Client: What stands out on this target is a phenylalanine in a β-strand, followed by a run of alanines and valines. The target is the Fe-S cluster assembly protein HesB from Actinomycetes, possibly one domain of it, and the binder is a nanobody. Here are the two starting sequences.

Target: MLTLTDNASTVVKTITGQTETPVEGGLRISGTDLDAQNFAVAVAPAPETTDAVVEQDGARVFLDVAASVALGDKVLDAQVDESGTVSFGLAAQG

Starting nanobody: QVQLQESGGGLVQAGGSLRLSCAASGTTSGIYQTGWYRQAPGKEREFVATISRGGSTYYADSVKGRFTISRDNAKNTVYLQMNSLKPEDTAVYYCAVLTSGPRAEIYWGQGTQVTVSS

This is the structural model for those sequences.
């Protein structure tokens, strides 16, 4: 099951509006090409029927099938640079 | 890298309208979703609306029916039409873009102030 660092959870809650009031939406991670080497993130109002749902510390993340397979044993991290740009990263669980 | 510039903010009476613009420049081909957020004094940044590359839109319940997000691909510009404005809409409005790739990124604009007087 995908897990989130504290930084990633904070970013997800901020961009999906989950910091003040619980909402149904979340951050959707999807595979963007056939070989699943590229991923997109998007704010989504609800998971798709086949999405895996991860909920951690109030952050909701939806994974399409490709992302669910590729990221199921990973840790999602988010780094914020001095300009405010967020970069998502993946690491092995361990 | 993506640079974002918001414009169109200002002071308006309740019931009035404003249109915000978010012009994107730089490496814009990777943009997957563009959204509007707002932050009132003393509050957390709040989701307002998004438009995906495919044109799908999604709105926060508090603005649904009053705000419309749209895009002009030729100008690399996303708009937020805000109608029937209320004092509680007062905030700094930020645009953000979410990218795709081996590492997905979020870029933010500098913000534009919207003030709605009663």
């Amino acid at each position: 099951m995908l897990t989130l660092t504290d930084n990633a959870s904070t970013v997800v809650k901020t961009i999906t509006g989950q910091t003040e009031t619980p909402v149904e939406g979340g951050l959707r991670i999807s595979g963007t090409d056939l070989d699943a080497q590229n991923f997109a993130v998007a704010v989504a109002p609800a998971p798709e029927t086949t999405d895996a749902v991860v909920e951690q510390d109030g952050a909701r993340v939806f994974l399409d099938v490709a992302a669910s397979v590729a990221l199921g044993d990973k840790v999602l991290d988010a780094q914020v640079d001095e300009s405010g740009t967020v970069s998502f990263g993946l690491a092995a669980q361990g | 890298q993506v640079q974002l510039q918001e414009s169109g903010g200002g002071l308006v009476q309740a019931g009035g309208s404003l249109r915000l613009s978010c012009a994107a420049s730089g490496t814009t081909s990777g943009i997957y979703q563009t959204g509007w957020y707002r932050q009132a004094p003393g509050k957390e940044r709040e989701f307002v609306a998004t438009i995906s590359r495919g044109g799908s839109t999604y709105y926060a319940d508090s603005v649904k029916g009053r705000f419309t997000i749209s895009r002009d691909n030729a100008k690399n510009t996303v708009y937020l039409q805000m109608n029937s404005l209320k004092p509680e809409d007062t905030a700094v409005y930020y645009c953000a873009v979410l990218t795709s790739g081996p590492r997905a990124e979020i870029y933010w604009g500098q913000g534009t102030q919207v003030t709605v007087s009663s």

What does the nanobody meet there?

Consultant: That phenylalanine is the target's Phe39, and the strand continues through Ala40, Val41, Ala42 and Val43. A second strand offers Val86, Ser87 and Phe88, and a helix adds Ile15. In the starting model, the nanobody's CDR3 lies along both strands, with its Gly101 and Ala104 bonded backbone to backbone with the target's Phe39 and Phe88. CDR1 and CDR2 cover Ala40 through Pro45. Numbers simply count along each chain. The structures are modelled, and each effect comes from comparing computed interfaces, not from a measurement.

Client: Start with Y32K in CDR1 together with S100D in CDR3. What happens?

Consultant: The variant is predicted to impair binding severely, so the starting nanobody remains the best design so far. Tyr32 had packed against the target's Ala40 and Ala42, and Ser100 against Ala40. With Lys32 and Asp100 the model no longer places the nanobody reliably, so no new contacts can be read. Charged side chains probably suit this alanine-lined patch poorly, though the pair can't be separated.

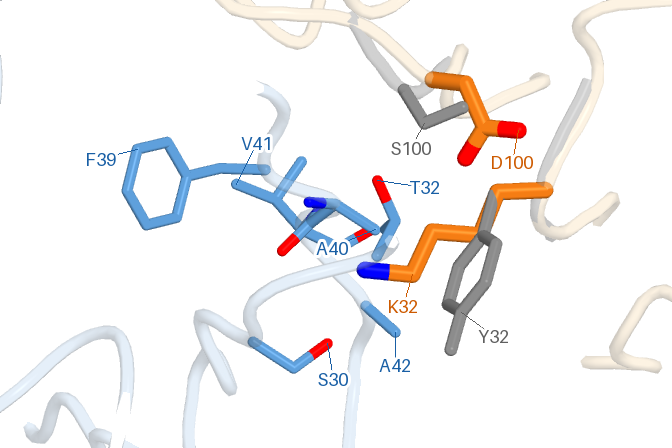
Y32K and S100D in orange over the old side chains in gray, laid onto the earlier design's pose, with target residues including Ala40 and Ala42 in blue. Here and below, any dashes link polar atoms that lie close in one sampled model; the discussion ignores those that don't recur across predictions.

Client: Next, two CDR3 substitutions: L98F and P102R.

Consultant: Predicted binding is stronger, and both are carried forward. Leu98 packed on the target's Val41 and Ala42; Phe98 packs on Val41 and Val43. Pro102 had packed on the target's Asn38, whereas Arg102 makes a hydrogen bond to it through its own backbone. The neighboring Arg103 also gains a hydrogen bond to the backbone of the target's Ser87 and packs on Phe88. A larger aromatic ring plausibly suits the valines, but the gain belongs to the pair.

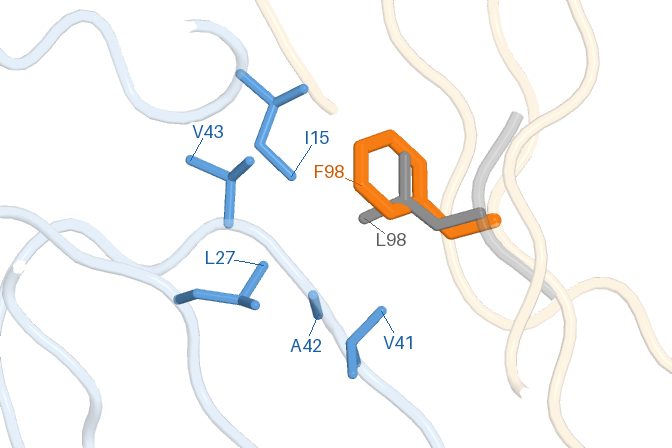
L98F beside the target's Val41, Ala42 and Val43.

Client: Staying in CDR3, what about R103L with I106V?

Consultant: This variant is predicted to destabilize the complex by a wide margin, and it is dropped. Arg103 had hydrogen-bonded to the target's Ser87 and packed on Phe88; Leu103 only grazes Phe88 and Gly89. Ile106 had packed on the target's Ile15, Val86 and Phe88, while Val106 keeps only Val86, along with the backbone pairing there. Leucine can't replace arginine's hydrogen bonds, which may matter, but this variant alone doesn't say which substitution does the harm.

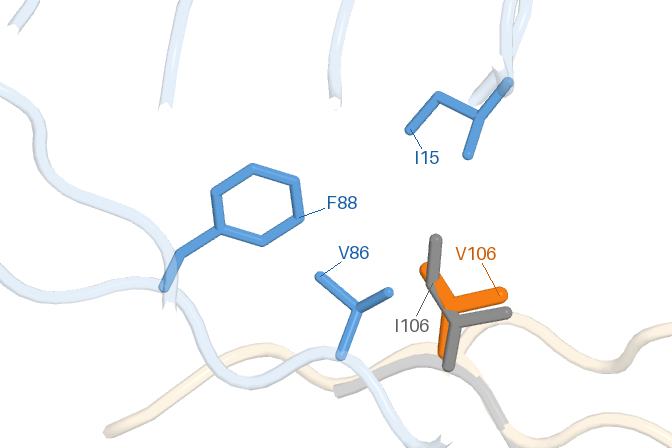
I106V near the target's Ile15, Val86 and Phe88.

Client: And A104N with Y107T, also in CDR3?

Consultant: Predicted binding is much weaker, so neither is kept. Ala104 packed on the target's Phe39 and Val41. Asn104 still reaches Phe39 and keeps its backbone pairing with Phe88, but loses Val41. Tyr107 had packed on the target's Thr85, which Thr107 hardly meets. Arg102 and Arg103 also lose hydrogen bonds to the target's Asn38 and Ser87. A polar asparagine is probably a poor match for this nonpolar surface, though Y107T may contribute.

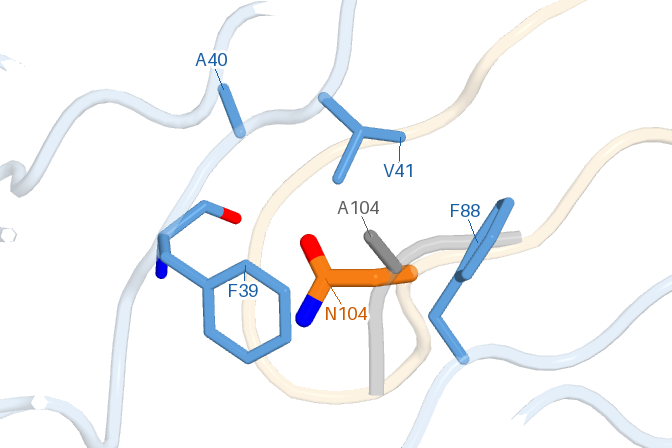
A104N with the target's Phe39, Val41 and Phe88.

Client: Try I106V by itself, then.

Consultant: Predicted binding is essentially unchanged, and the best design so far stands. Val106 gives up packing on the target's Ile15 and Phe88 but holds Val86, including the backbone pairing, and Phe98 picks up Ile15. Valine is smaller than isoleucine yet equally nonpolar, which may be why it is tolerated. The earlier loss alongside R103L therefore points toward the leucine, or toward the combination.

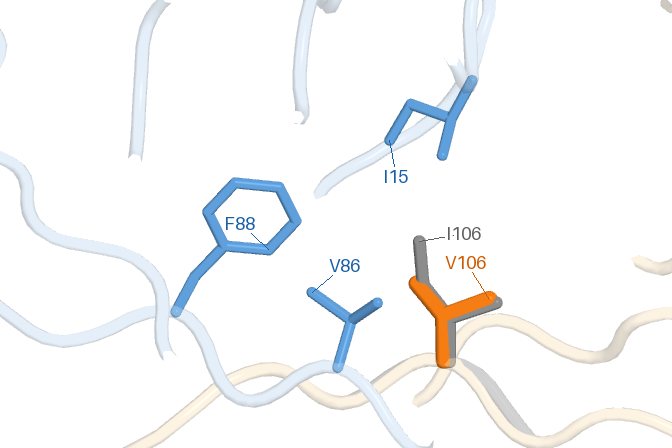
I106V on its own, with the target's Ile15, Val86 and Phe88.

Client: Now A104D alone.

Consultant: It is predicted to impair binding severely, and Ala104 stays. Ala104 sits against the target's Phe39 and Val41 and pairs with the backbone of Phe88. With Asp104 the model loses any dependable placement of the nanobody. As the only substitution, it carries the whole effect: a negative charge is likely unwelcome against these nonpolar side chains.

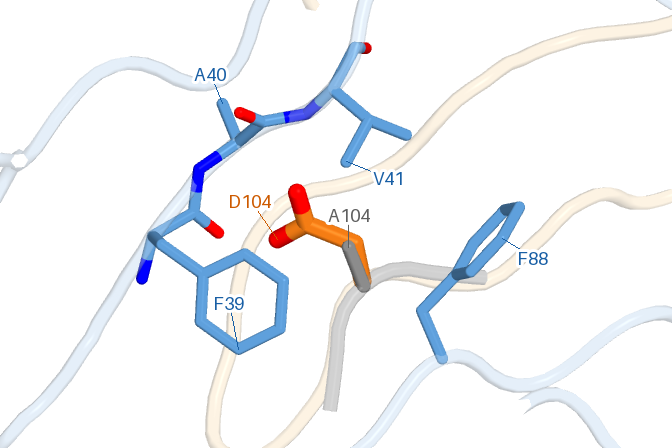
A104D laid onto the earlier design's pose, near the target's Phe39, Val41 and Phe88.

Client: What if position 106 takes a histidine, I106H?

Consultant: That is predicted to diminish binding greatly, so Ile106 remains. His106 still packs on the target's Ile15 and Val86 and keeps the backbone pairing, but loses Phe88. Elsewhere, Tyr58 loses packing on the target's Ala44, and Trp108 a hydrogen bond to the backbone of Gly84. Since valine also gave up Phe88 without a penalty, histidine's polarity is the likelier problem.

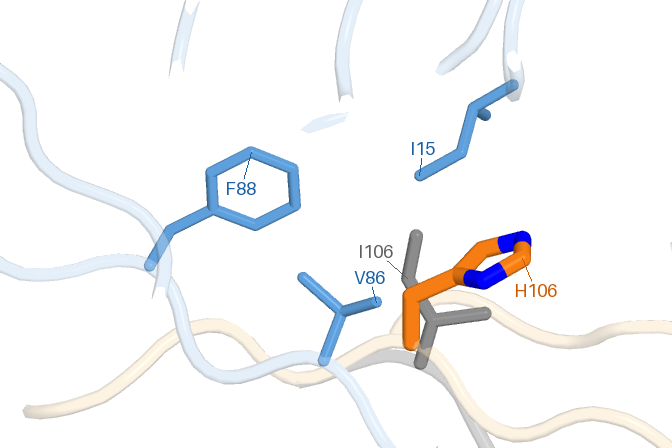
I106H among the target's Ile15, Val86 and Phe88.

Client: Consider three together: Q33E in CDR1, with R102P and E105K in CDR3.

Consultant: Predicted binding is weaker, and none of the three is adopted. Glu33 keeps Gln33's hydrogen bond to the backbone of the target's Val43 and its packing on Ala42, but no longer packs on Val43. Pro102 loses the backbone hydrogen bond to the target's Asn38. Lys105 packs on Ser87 just as Glu105 did. The lost hydrogen bond may count, but three simultaneous changes leave the cause open.

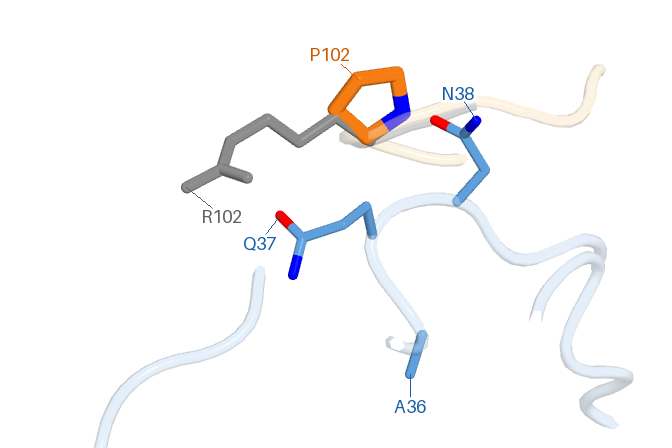
R102P near the target's Gln37 and Asn38.

Client: Another triple: Y32N in CDR1, A104P and E105K in CDR3.

Consultant: This one is predicted to improve binding, and all three are carried forward. Asn32 gives up the target's Ala42 but keeps Ala40 and gains a hydrogen bond to the backbone of Val41. Pro104 holds Phe39, Val41 and the backbone pairing with Phe88, and packs on Phe88 too. Lys105 adds a hydrogen bond to the target's Ser87, while Arg103 loses its own bonds there. Proline is nonpolar, so it plausibly fits beside Phe39, but the credit is shared.

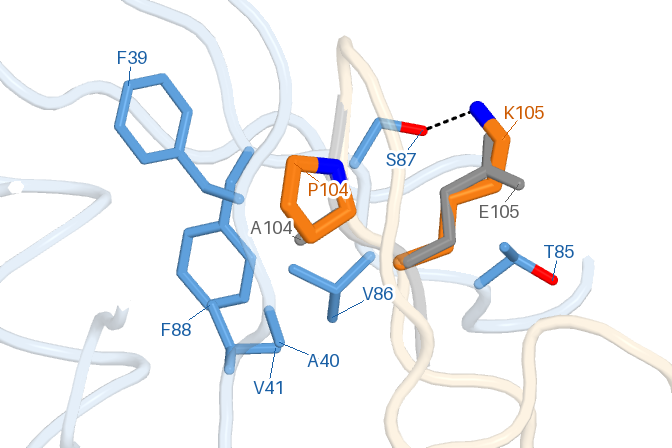
A104P and E105K with the target's Phe39, Val41, Ser87 and Phe88.

Client: Then G30I, in CDR1?

Consultant: The substitution is predicted to boost binding and is carried forward, although the contacts don't explain why. Neither Gly30 nor Ile30 touches the target steadily. Elsewhere, Thr99 gains a backbone-to-backbone hydrogen bond with the target's Val41, and Pro104 loses its packing on Phe88.

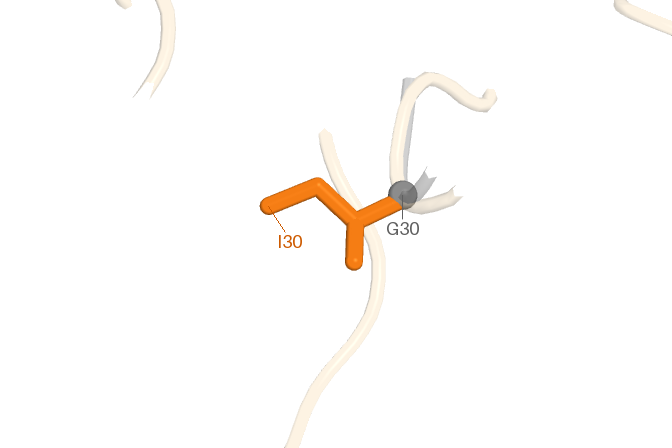
G30I, with no target residue close enough to be drawn.

Client: Back to CDR3, with F98V and G101E.

Consultant: Predicted binding is far weaker, and both are rejected. Phe98 by now packs on the target's Ile15, Val41, Ala42 and Val43; Val98 keeps only Val41. Glu101 loses Gly101's backbone pairing with Phe39. Thr99's pairing with Val41 goes as well. Valine is probably too small to cover what the phenylalanine ring covers, but G101E could share the blame.

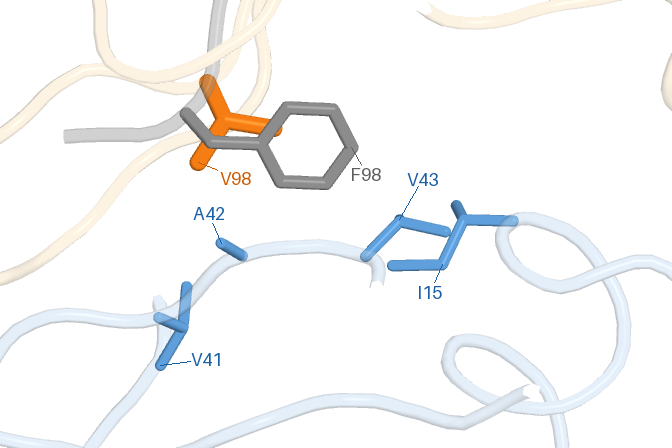
F98V with the target's Ile15, Val41, Ala42 and Val43.

Client: How about N32Y, restoring the original CDR1 residue, with P104Y in CDR3?

Consultant: The pair is predicted to destabilize the complex strongly, so Asn32 and Pro104 stay. Tyr32 still packs on the target's Ala40 but lacks Asn32's hydrogen bond to the backbone of Val41. Tyr104 keeps Pro104's contacts and even adds a hydrogen bond to the backbone of Phe39. Yet Phe98 loses Val41, and Ser100 loses Ala40. The bulk of tyrosine at 104 may disturb its neighbors, though the two changes aren't separated.

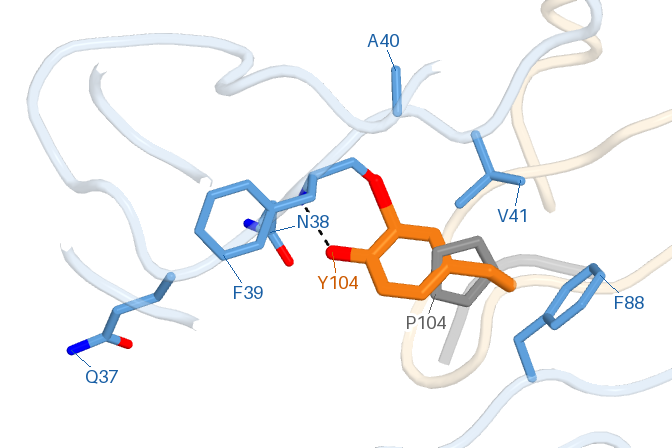
P104Y near the target's Phe39, Val41 and Phe88.

Client: And Y58K in CDR2 with R102Y in CDR3?

Consultant: Binding is predicted to suffer badly, and the best design so far is unchanged. Tyr58 packs on the target's Pro45; Lys58 finds no steady contact. Arg102 packs on and hydrogen-bonds to the target's Gln37, and its backbone bonds to Asn38; Tyr102 retains only the packing. Lysine has no aromatic ring to lay against proline, a plausible part of the loss, but R102Y comes with it.

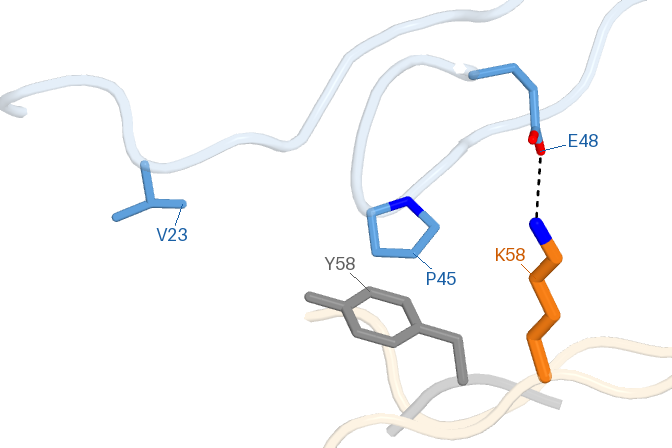
Y58K near the target's Pro45.

Client: Three in CDR3: G101E, I106V and Y107M.

Consultant: No real change is predicted, so they are not carried forward. Glu101 keeps the backbone pairing with the target's Phe39 here. Val106 again holds only Val86, and Met107 scarcely meets Thr85, where Tyr107 had packed. Lys105 also loses its hydrogen bond to Ser87. Valine at 106 is again tolerated, plausibly because it stays nonpolar. With glutamate at 101 tolerated too, the earlier loss with F98V looks more like the valine's doing.

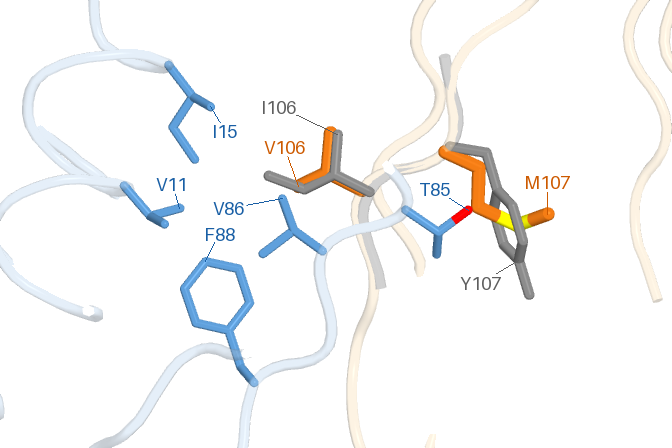
I106V and Y107M with the target's Ile15, Thr85, Val86 and Phe88.

Client: What of Y58F in CDR2 with R102P in CDR3?

Consultant: Predicted binding holds level, and the best design so far stays in place. Phe58 packs on the target's Pro45 just as Tyr58 did. Pro102 loses Arg102's hydrogen bonds to Gln37 and Asn38, with little left but glancing contact. Phenylalanine keeps the aromatic ring, which is probably what matters at 58, and the bonds from 102 seem dispensable in this setting.

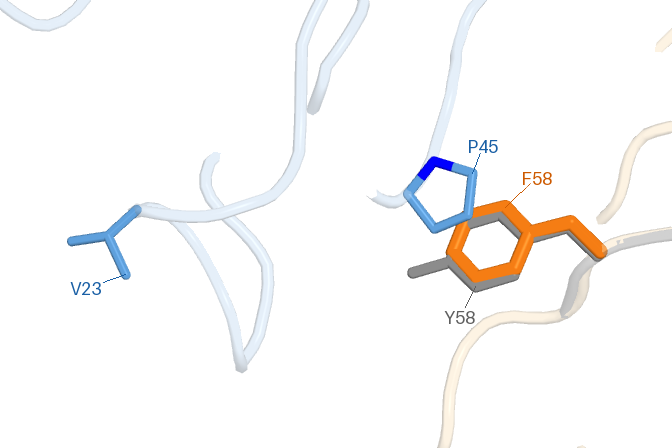
Y58F near the target's Pro45.

Client: Now S100T and P104S, both in CDR3.

Consultant: The variant is predicted to impair binding, and it is set aside. Thr100 packs on the target's Ala40 as Ser100 did. Ser104 keeps Val41 and the backbone pairing with Phe88, but swaps its packing on Phe39 for a hydrogen bond to that residue's backbone. Lys105 loses its bond to Ser87. Polar serine is probably a weaker partner for Phe39 than proline, though S100T isn't excluded.

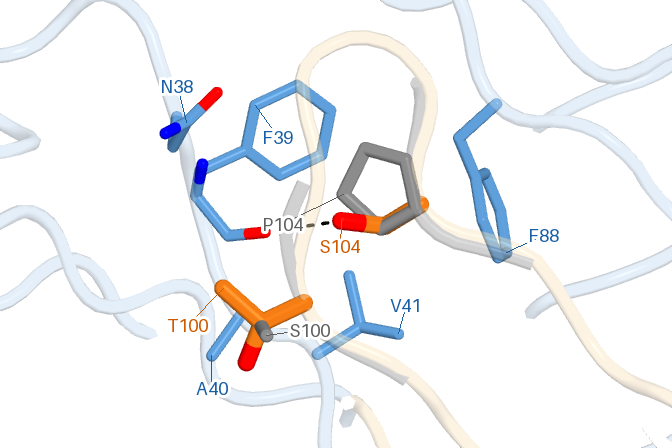
P104S and S100T with the target's Phe39, Ala40, Val41 and Phe88.

Client: And S100A on its own?

Consultant: Predicted binding stays about the same, so Ser100 is retained. Ala100 packs on the target's Ala40 just as serine did. The serine hydroxyl appears to add little here.

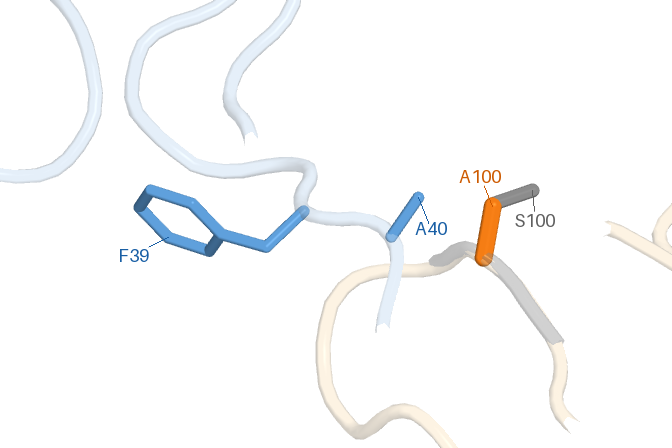
S100A beside the target's Phe39 and Ala40.

Client: Last, Q33F in CDR1 with R102K and R103H in CDR3.

Consultant: Predicted binding is much weaker, and the whole nanobody shifts on the target. Phe33 packs on Ala42 but loses Val43 and Gln33's hydrogen bond to its backbone. Lys102 keeps the backbone bond to Asn38 but loses Gln37, while His103, like Arg103 before it, makes only passing contact. Phenylalanine can't form glutamine's side-chain hydrogen bond, a likely contributor among three changes.

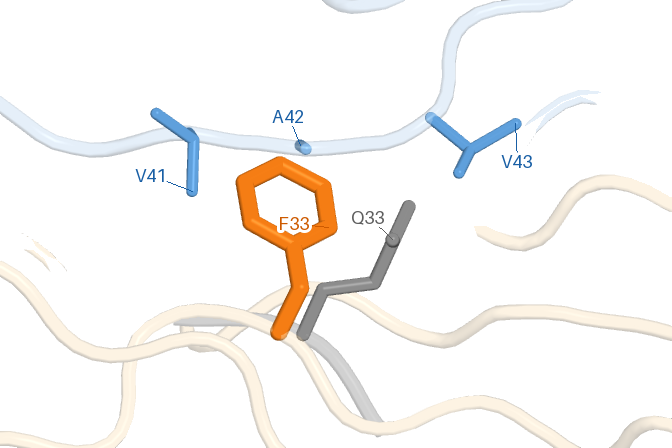
Q33F with the target's Val41, Ala42 and Val43.

Client: So which design comes out best?

Consultant: The one completed by G30I. Against the starting nanobody it carries G30I, Y32N, L98F, P102R, A104P and E105K, and its predicted binding is far stronger.

Best design: QVQLQESGGGLVQAGGSLRLSCAASGTTSIINQTGWYRQAPGKEREFVATISRGGSTYYADSVKGRFTISRDNAKNTVYLQMNSLKPEDTAVYYCAVFTSGRRPKIYWGQGTQVTVSS

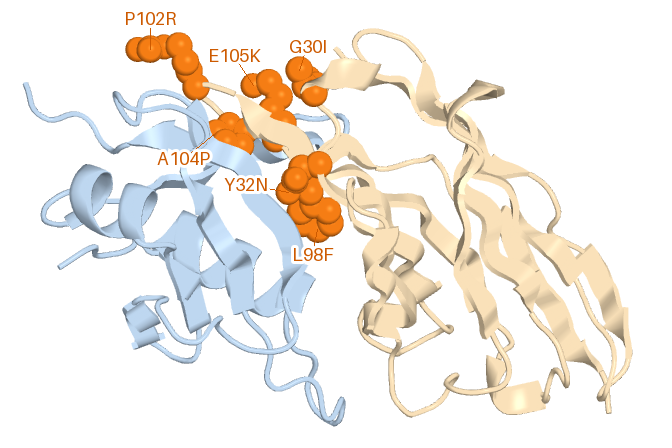
The whole final complex, target in pale blue and nanobody in pale orange, with side chains that differ from the start as orange spheres.

Client: What does this target want from a binder?

Consultant: Above all, the predictions favor a nonpolar CDR3 lying along its two strands. Position 98 favors a large aromatic: phenylalanine reaches Ile15 and the valines, while valine there accompanies a heavy loss. Position 104, against Phe39 and Val41, favors something compact and nonpolar, such as alanine or proline. Aspartate alone is ruinous there, and asparagine, serine and tyrosine all appear in losing variants. Position 106 accepts isoleucine or valine, but not histidine.

Around that core, position 58 favors an aromatic ring against Pro45. Position 33 is best left as glutamine, bonded to the backbone of Val43, though its replacements were never tested alone. Asparagine at 32 belongs to a winning combination, and position 100 needs only a small residue facing Ala40. Position 102 looks forgiving, since proline can replace arginine without a predicted cost when Tyr58 becomes phenylalanine. Lysine at 105 can bond to Ser87, but it appears in both a better and a worse variant, so its own value is unsettled. Isoleucine at 30 helps for reasons the contacts don't show.

What to avoid is charge or added polarity against Phe39, the alanines and the valines, and the loss of the ring at 98.